Scientist: How does a small protein hold on to a site where exposed hydrocarbon, which is best shielded from water, lies among charged groups that need water or a polar partner? That is the problem for a minibinder of 81 residues against a BTB/POZ domain-containing protein from Pentapetalae.

The target sequence, possibly a single domain, is: MACMKLGAKSEAFHREGQTWLCTTGLPSDVIIQVGEMSFHLHKFPLLSKSGLLERLIEESSGEEGSACSLQLHGVPGGAKAFELVTKFCYGVKIELTALNVVILRCAAEYLQMTEDYEQGNLIAQAEKFNDMLKSSTLLQDALIPWP

The starting binder is: QLRRRFRRRSYEYKLEQVVRLFKRNPRNFSIDQLIAQFGWFLDQYFDDDDDDDDDDDDEASRRFNARALRILRRRLKRILQ

Folding the sequences together gives this model.
Amino acid sequence: MACMKLGAKSEAFHREGQTWLCTTGLPSDVIIQVGEMSFHLHKFPLLSKSGLLERLIEESSGEEGSACSLQLHGVPGGAKAFELVTKFCYGVKIELTALNVVILRCAAEYLQMTEDYEQGNLIAQAEKFNDMLKSSTLLQDALIPWP
Amino acid sequence: QLRRRFRRRSYEYKLEQVVRLFKRNPRNFSIDQLIAQFGWFLDQYFDDDDDDDDDDDDEASRRFNARALRILRRRLKRILQ
Repeated sequence: MACMKLGAKSEAFHREGQTWLCTTGLPSDVIIQVGEMSFHLHKFPLLSKSGLLERLIEESSGEEGSACSLQLHGVPGGAKAFELVTKFCYGVKIELTALNVVILRCAAEYLQMTEDYEQGNLIAQAEKFNDMLKSSTLLQDALIPWP
Repeated sequence: QLRRRFRRRSYEYKLEQVVRLFKRNPRNFSIDQLIAQFGWFLDQYFDDDDDDDDDDDDEASRRFNARALRILRRRLKRILQ
């Protein structure tokens, strides 16, 4: 089974009940609610890679550097997918697999994780892996007669 | 050294990304807040790219990062003026 490894950092998060916390030592300045999960995160890694989160955080910001709280409705794959997206934003190791690539691509599209924000962003990485899977399928199809 | 050139080129790219991010929405961060978060991620970028046991390289990386953060702080202050 093929997989694509992204990121290089060891785990930087700790789950405590319905709360997803960072072990960075920096105080969180954004709280993102996805379903029943509350993600206590940092603006910089999110704003660096997500067009949607940049806009939502900008709309929620009052004073300079103020903490903000927001809720995401309809994230494809819900909190489970958002956990993997968060790891990607922080550079933590994740694997794209045949089981998760479609839902992660959908989440990345929802979050507008495009090349405008970072070269090799999640949409492009998911497309690259999906193309790799299609190339493997096309090779097998070339060995099987078609109508 | 080629490794130092690659590390410097990667930093300059990331620095410009941070500056553009701040210019786009200056109210998203205080300068101290952004410096702290970028500093944390800057250390990880260099460590991940270059797993080197040489103590001289580690010390040089720390000095480079400290200077880089001072330069970034100055640039961010200029944007607010």

Colleague: Every structure and binding verdict here comes from computation, not experiment. Each step makes substitutions in the reference, the best binder so far, and is compared with it.

Scientist: What does Asn25Ala/Asp48Glu do to the starting design?

Colleague: Predicted binding is far weaker. Alanine cannot make the hydrogen bond from the binder's loop residue Asn25 to target Glu54, while binder Asp48 has little contact to lose. The variant has no reliable placement, so blaming that bond is an inference.

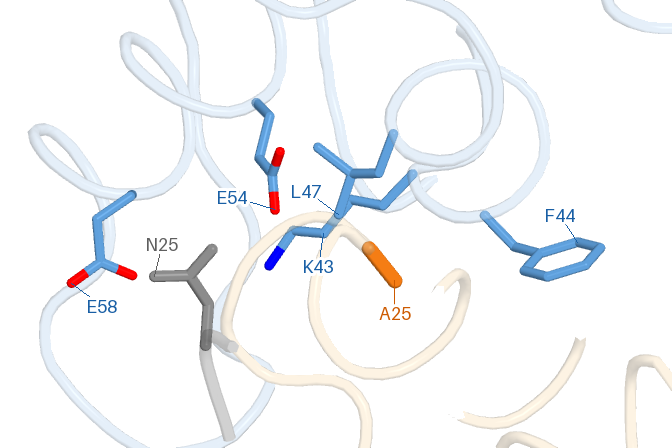
Asn25Ala overlaid on the earlier pose near target Glu54 and Glu58, with the old side chain gray, the new one orange and target residues blue. Each close-up shows one of several predicted models, with close polar atoms joined by dashes; the text follows the consensus of the predictions, so the two can differ.

Scientist: And Leu21Met/Phe41Ile?

Colleague: The calculation strongly disfavors it. Leu21 in the binder's first helix and Phe41 in its second both rest against target Phe44. The replacements remain hydrophobic, suggesting that shape matters, but no dependable pose shows how.

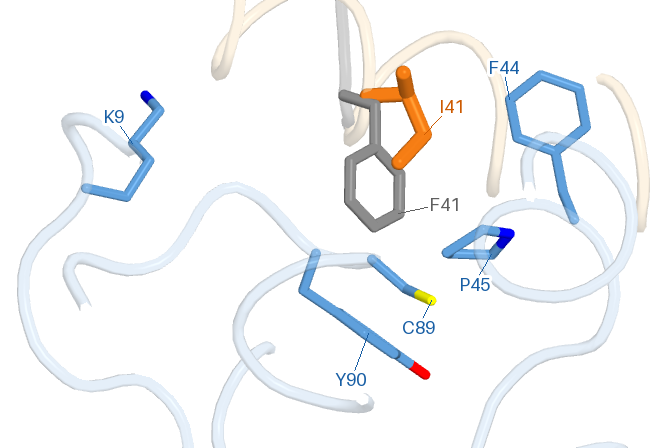
Phe41Ile beside target Phe44, Pro45 and Tyr90.

Scientist: How does Phe29Trp/Gln44Asp/Asp48Trp fare?

Colleague: It is far inferior by the score, with an uncertain pose. The binder's loop residue Phe29 lies against target Lys43, Phe44 and Leu47. Tryptophan may be too bulky there, though either companion substitution could contribute.

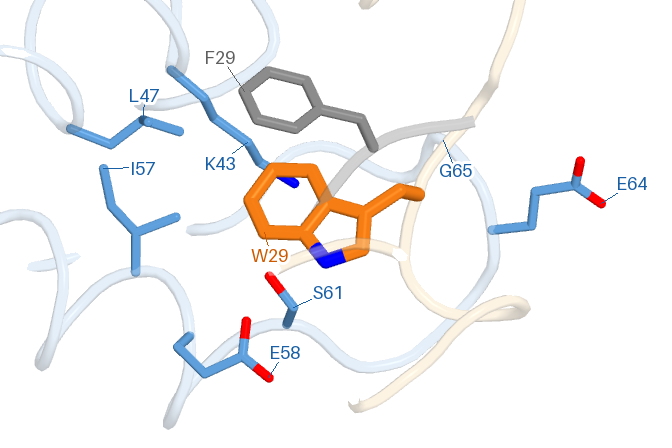
Phe29Trp with target Lys43, Leu47 and Ile57.

Scientist: What about Asn25Ala/Trp40Met?

Colleague: Predicted binding is much weaker. Besides removing the Asn25 amide, this takes from the binder's second helix a broad ring spanning target Lys9, Thr24, Leu26 and Tyr90. The new contacts cannot be assigned reliably.

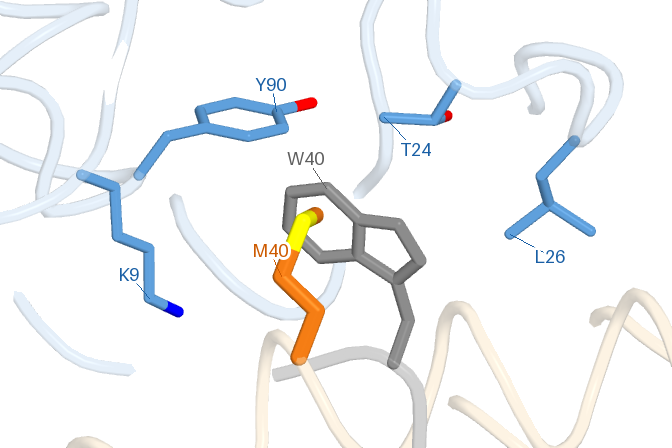
Trp40Met among target Lys9, Thr24, Leu26 and Tyr90.

Scientist: What comes of Phe29Leu/Leu34Phe/Leu80Phe?

Colleague: It is heavily disfavored by the calculation. Binder Phe29 and Leu34 both meet target Phe44, so shrinking one and enlarging the other may spoil their joint fit. Binder Leu80 only grazes the target. No trustworthy pose emerges.

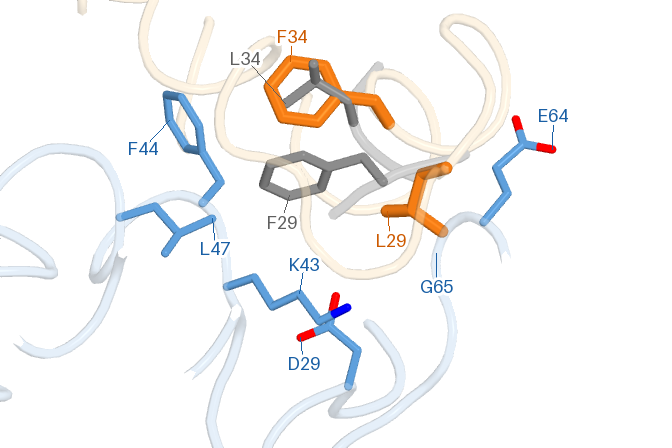
Phe29Leu/Leu34Phe overlaid on the earlier pose near target Lys43, Phe44 and Leu47.

Scientist: And Asn28His/Phe41Met?

Colleague: Predicted binding is about the same, and the reference stays. In the binder's loop, His28 keeps the backbone hydrogen bond to target Lys43 while trading contact with target Leu47 for Glu58. Binder Met41 still reaches target Phe44 and Tyr90, so a ring seems dispensable at that position.

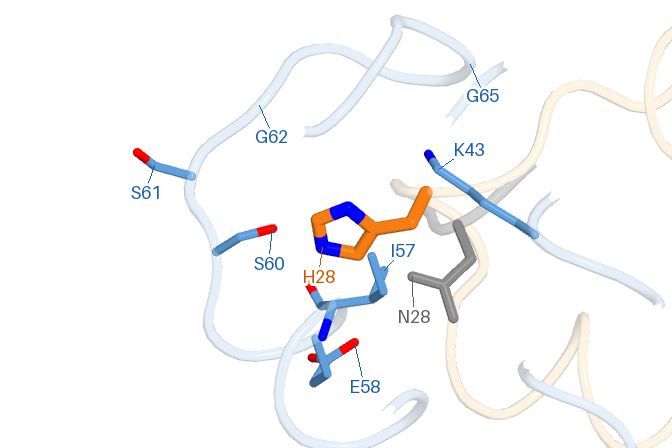
Asn28His near target Lys43, Ile57 and Glu58.

Scientist: What happens with Tyr13Leu/Asn25Ala?

Colleague: By the score, it is far inferior. Binder position 13 is marginal before and after, but Ala25 leaves target Glu54 and Glu58 for Phe44 as the pose shifts. Binder Arg27 also loses its hydrogen bonds to the target backbone. Asn25Ala is a recurring suspect, though it never appears alone.

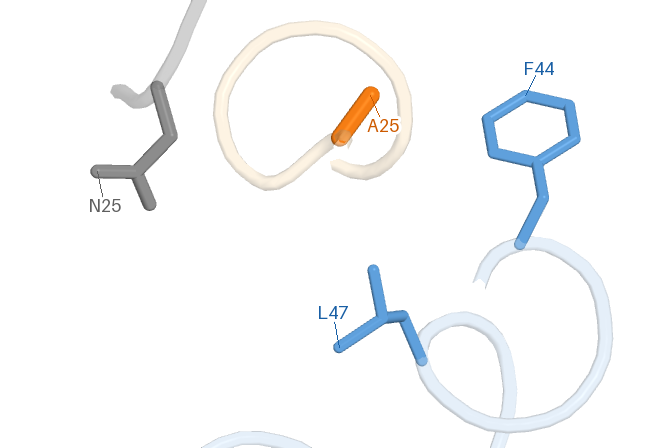
Asn25Ala near target Phe44 and Leu47, with the old binder overlaid on the new pose.

Scientist: How about Leu21Arg/Asn25Arg?

Colleague: The calculation disfavors it by a wide margin. Binder Arg21 gives up leucine's contacts with target Phe44 and Leu47 and bonds to the backbone of target Tyr117. Binder Arg25 finds no lasting partner. The new bond apparently cannot repay those losses.

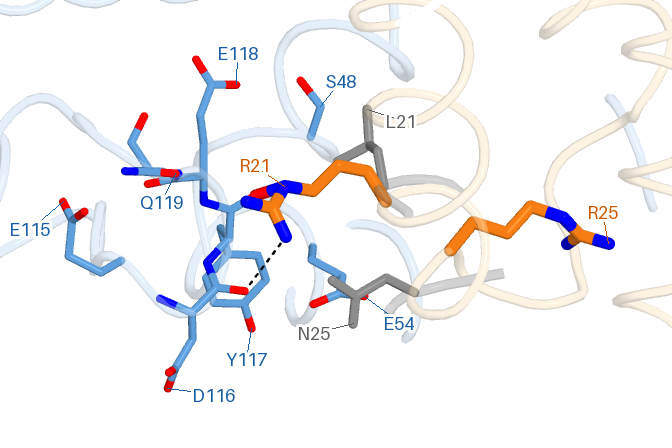
Leu21Arg/Asn25Arg near target Glu54 and Tyr117, with the old binder overlaid on the new pose.

Scientist: And Arg27Leu/Ser30Lys/Phe41Ile?

Colleague: Predicted binding is far weaker, and the placement is unresolved. In the reference, binder Arg27 and Ser30 meet a target loop at Gly62, Glu64 and Gly65. Disturbing them may hurt, as may putting beta-branched isoleucine at binder position 41.

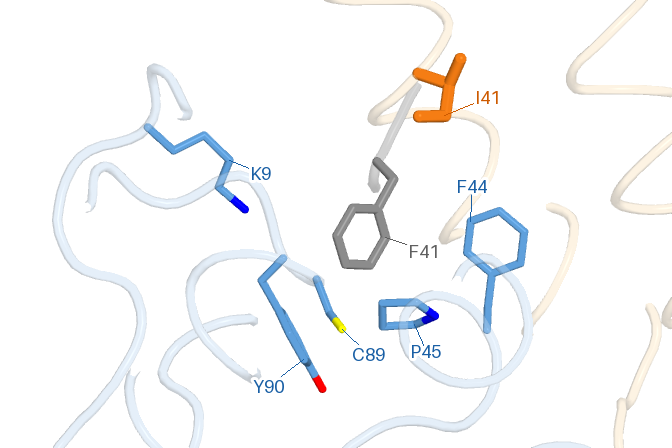
Phe41Ile overlaid on the earlier pose beside target Phe44, Pro45 and Tyr90.

Scientist: What does Tyr13Lys/Gln33Asn give?

Colleague: It is roughly level by the score and is not carried forward. The shorter binder Asn33 keeps the hydrogen bond to target Asp29 but loses target Gly65, while binder Lys13 stays peripheral. The pose shifts, and new contacts with target Leu47 and Ser48 may offset losses such as the salt bridge from binder Arg24 to target Glu54.

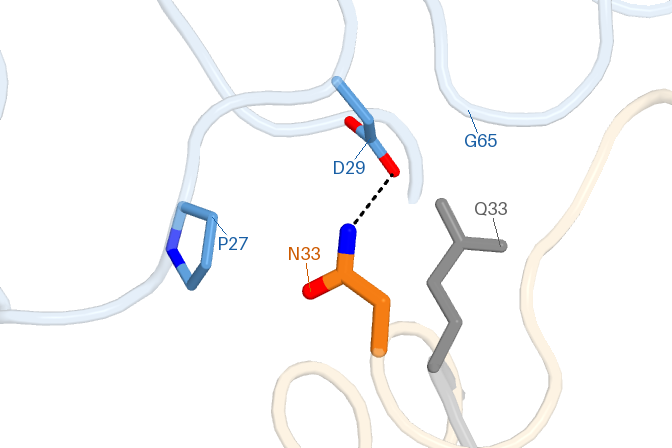
Gln33Asn with target Pro27, Asp29 and Gly65.

Scientist: And Phe29Val/Gln44Tyr?

Colleague: Predicted binding is weaker. Binder Tyr44 keeps contact with target Lys9 and adds Gly91, but binder Val29 only skims the surface that phenylalanine covers. Valine is probably too short.

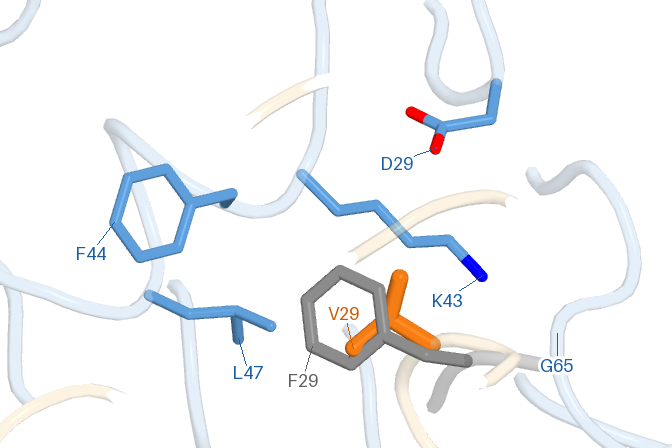
Phe29Val near target Lys43, Phe44 and Leu47.

Scientist: How does Leu21Phe/Asn28Leu/Phe29Ile compare?

Colleague: It is strongly disfavored by the calculation. All three original binder residues touch target Leu47, so much of its surroundings changes at once. Without a credible pose, the contacts cannot identify the cause.

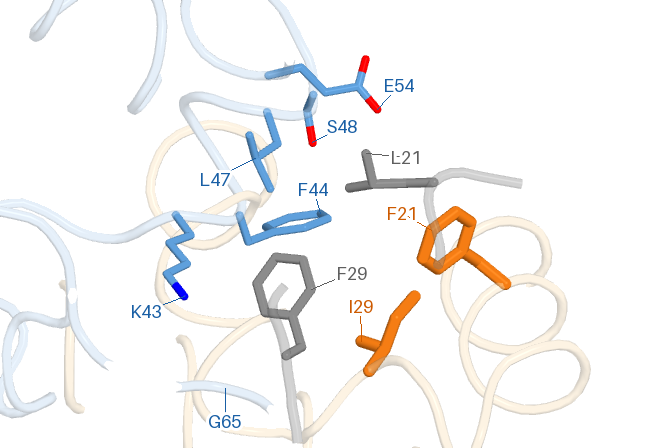
Leu21Phe/Phe29Ile overlaid on the earlier pose around target Phe44 and Leu47.

Scientist: What about Leu21Glu/Leu34Ile/Phe38Leu?

Colleague: That variant is far inferior by the score and cannot be placed with confidence. Each substitution alters a binder residue touching target Phe44. Burying glutamate's charge there would be costly, although the two shape changes may also matter.

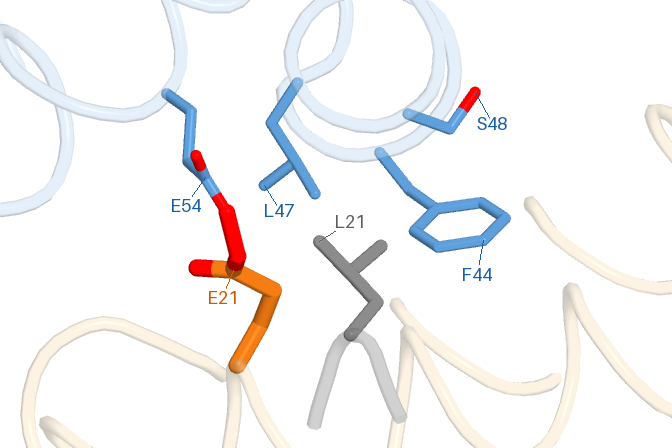
Leu21Glu beside target Phe44, Leu47 and Glu54.

Scientist: And Phe41Trp/Tyr45Asn?

Colleague: Predicted binding is stronger, and this becomes the reference. Binder Trp41 keeps target Phe44 but no longer rests on Pro45 or Tyr90, and binder Asn45 just brushes target Lys9. In the binder's first helix, Tyr13 and Gln17 gain hydrogen bonds to the backbone of target Gln119 and Ser48, respectively. Binder Leu21 and Phe29 lose target Phe44, however. The benefit may lie in this wider readjustment, and neither substitution can claim it alone.

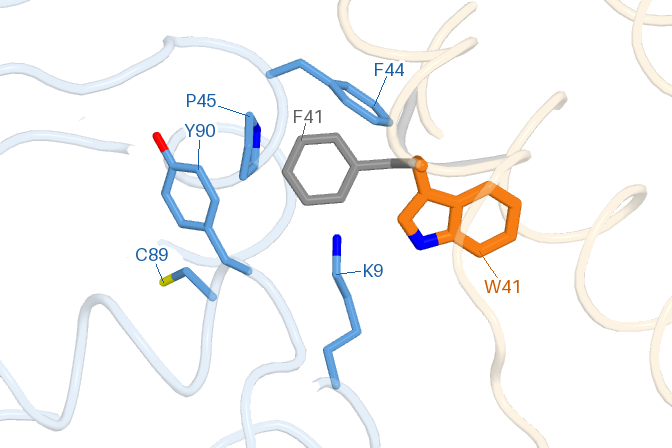
Phe41Trp with target Lys9, Phe44 and Tyr90.

Scientist: From that reference, what does Leu21Lys/Gln44Thr/Leu80Met do?

Colleague: The calculation disfavors it. Binder Lys21 forms a salt bridge with target Glu54, but binder Asn25 loses its bond to that same glutamate. Binder Thr44 lets go of target Lys9, and binder Met80 has no stable contact. An added charge pair need not be a net gain.

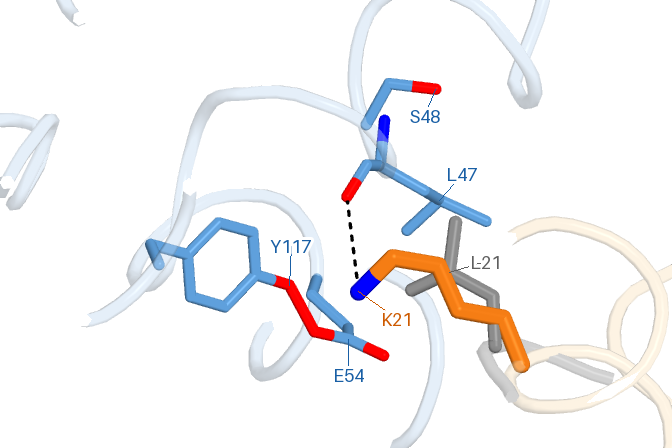
Leu21Lys near target Leu47, Ser48 and Glu54.

Scientist: And Phe29Ile/Trp40Met?

Colleague: It is inferior by the score. In a shifted pose, binder Ile29 hardly reaches the target. Binder Met40 keeps target Tyr90 and makes a backbone hydrogen bond to target Lys9, but loses Thr24 and Leu26 there, suggesting that a thin chain covers this patch poorly.

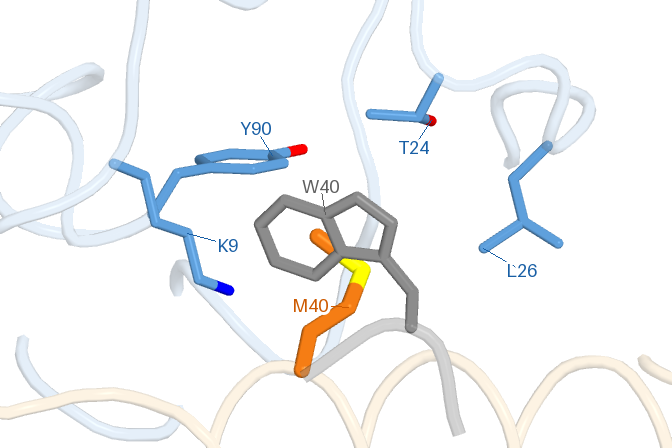
Trp40Met beside target Lys9, Thr24, Leu26 and Tyr90.

Scientist: What about Gln17Gly/Val18Ala/Phe29Ile?

Colleague: The calculation favors it, so all three substitutions join the reference. Binder Gly17 gives up glutamine's hydrogen bonds, while Ala18 still touches target Phe44. Binder Ile29 now meets target Lys43, Phe44 and Leu47. Binder Leu21 regains target Phe44, and binder Asn25 switches its bond from target Glu54 to Glu58. Smaller side chains on the first helix may let isoleucine settle in, though no variant isolates that effect.

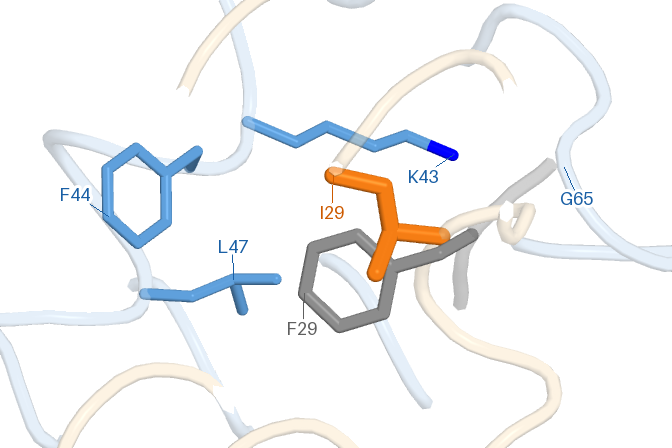
Phe29Ile with target Lys43, Phe44 and Leu47.

Scientist: How does Tyr13Arg/Phe38Pro/Gln44Met fare?

Colleague: Predicted binding is much weaker. The pose shifts, binder Pro38 loses the contact with target Phe44, and binder Met44 scarcely meets target Lys9. Binder Arg13 bonds to target Gln119 but lacks tyrosine's packing against Glu118. Proline, having no backbone amide hydrogen, may also distort the second helix.

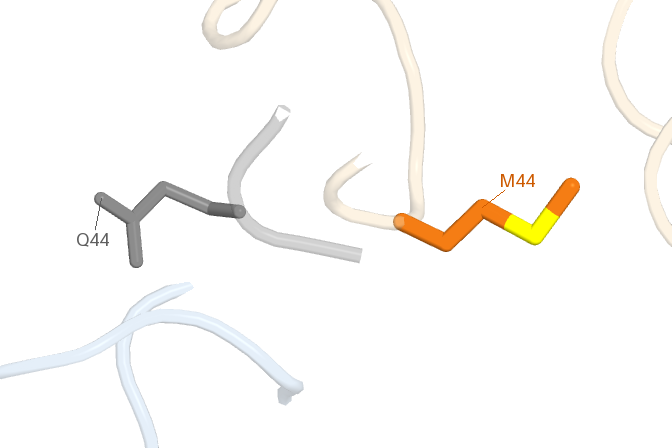
Gln44Met with the old binder overlaid on the new pose and no target residue near enough to draw.

Scientist: Which design is best overall?

Colleague: The one carrying Gln17Gly/Val18Ala/Phe29Ile/Phe41Trp/Tyr45Asn. Its predicted binding is far stronger than the starting design's, and its interface is modelled with confidence.

Its sequence is: QLRRRFRRRSYEYKLEGAVRLFKRNPRNISIDQLIAQFGWWLDQNFDDDDDDDDDDDDEASRRFNARALRILRRRLKRILQ

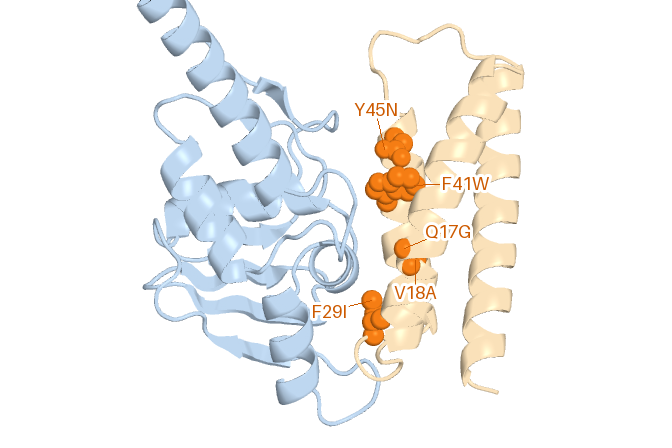
The whole final complex, with the target pale blue, the binder pale orange and side chains that differ from the start as orange spheres.

Scientist: So what does this target want from a binder?

Colleague: The predictions favor a closely fitted nonpolar cover over target Phe44 and Leu47, supplied by binder Ala18, Leu21, Ile29, Leu34 and Phe38. Fit depends on neighbors: isoleucine at binder position 29 is favored only alongside Gly17 and Ala18. They also favor the broad ring of binder Trp40 across target Lys9, Thr24, Leu26 and Tyr90. Binder position 41 accommodates phenylalanine, methionine or tryptophan, although the final Trp41 retains only a backbone hydrogen bond to target Lys9.

Around that center, the favored contacts are polar. Binder Gln33 and Gln37 bond to target Asp29, and binder Asn25 to target Glu58. Binder Lys14 and Arg24 form salt bridges with target Glu118 and Glu54, respectively.

As for what to avoid in the binder, the predictions disfavor variants with a charge at 21, alanine or arginine at 25, valine, leucine or tryptophan at 29, leucine or proline at 38, methionine at 40, or isoleucine at 41. Each comes with other substitutions, so these are cautions drawn from combinations.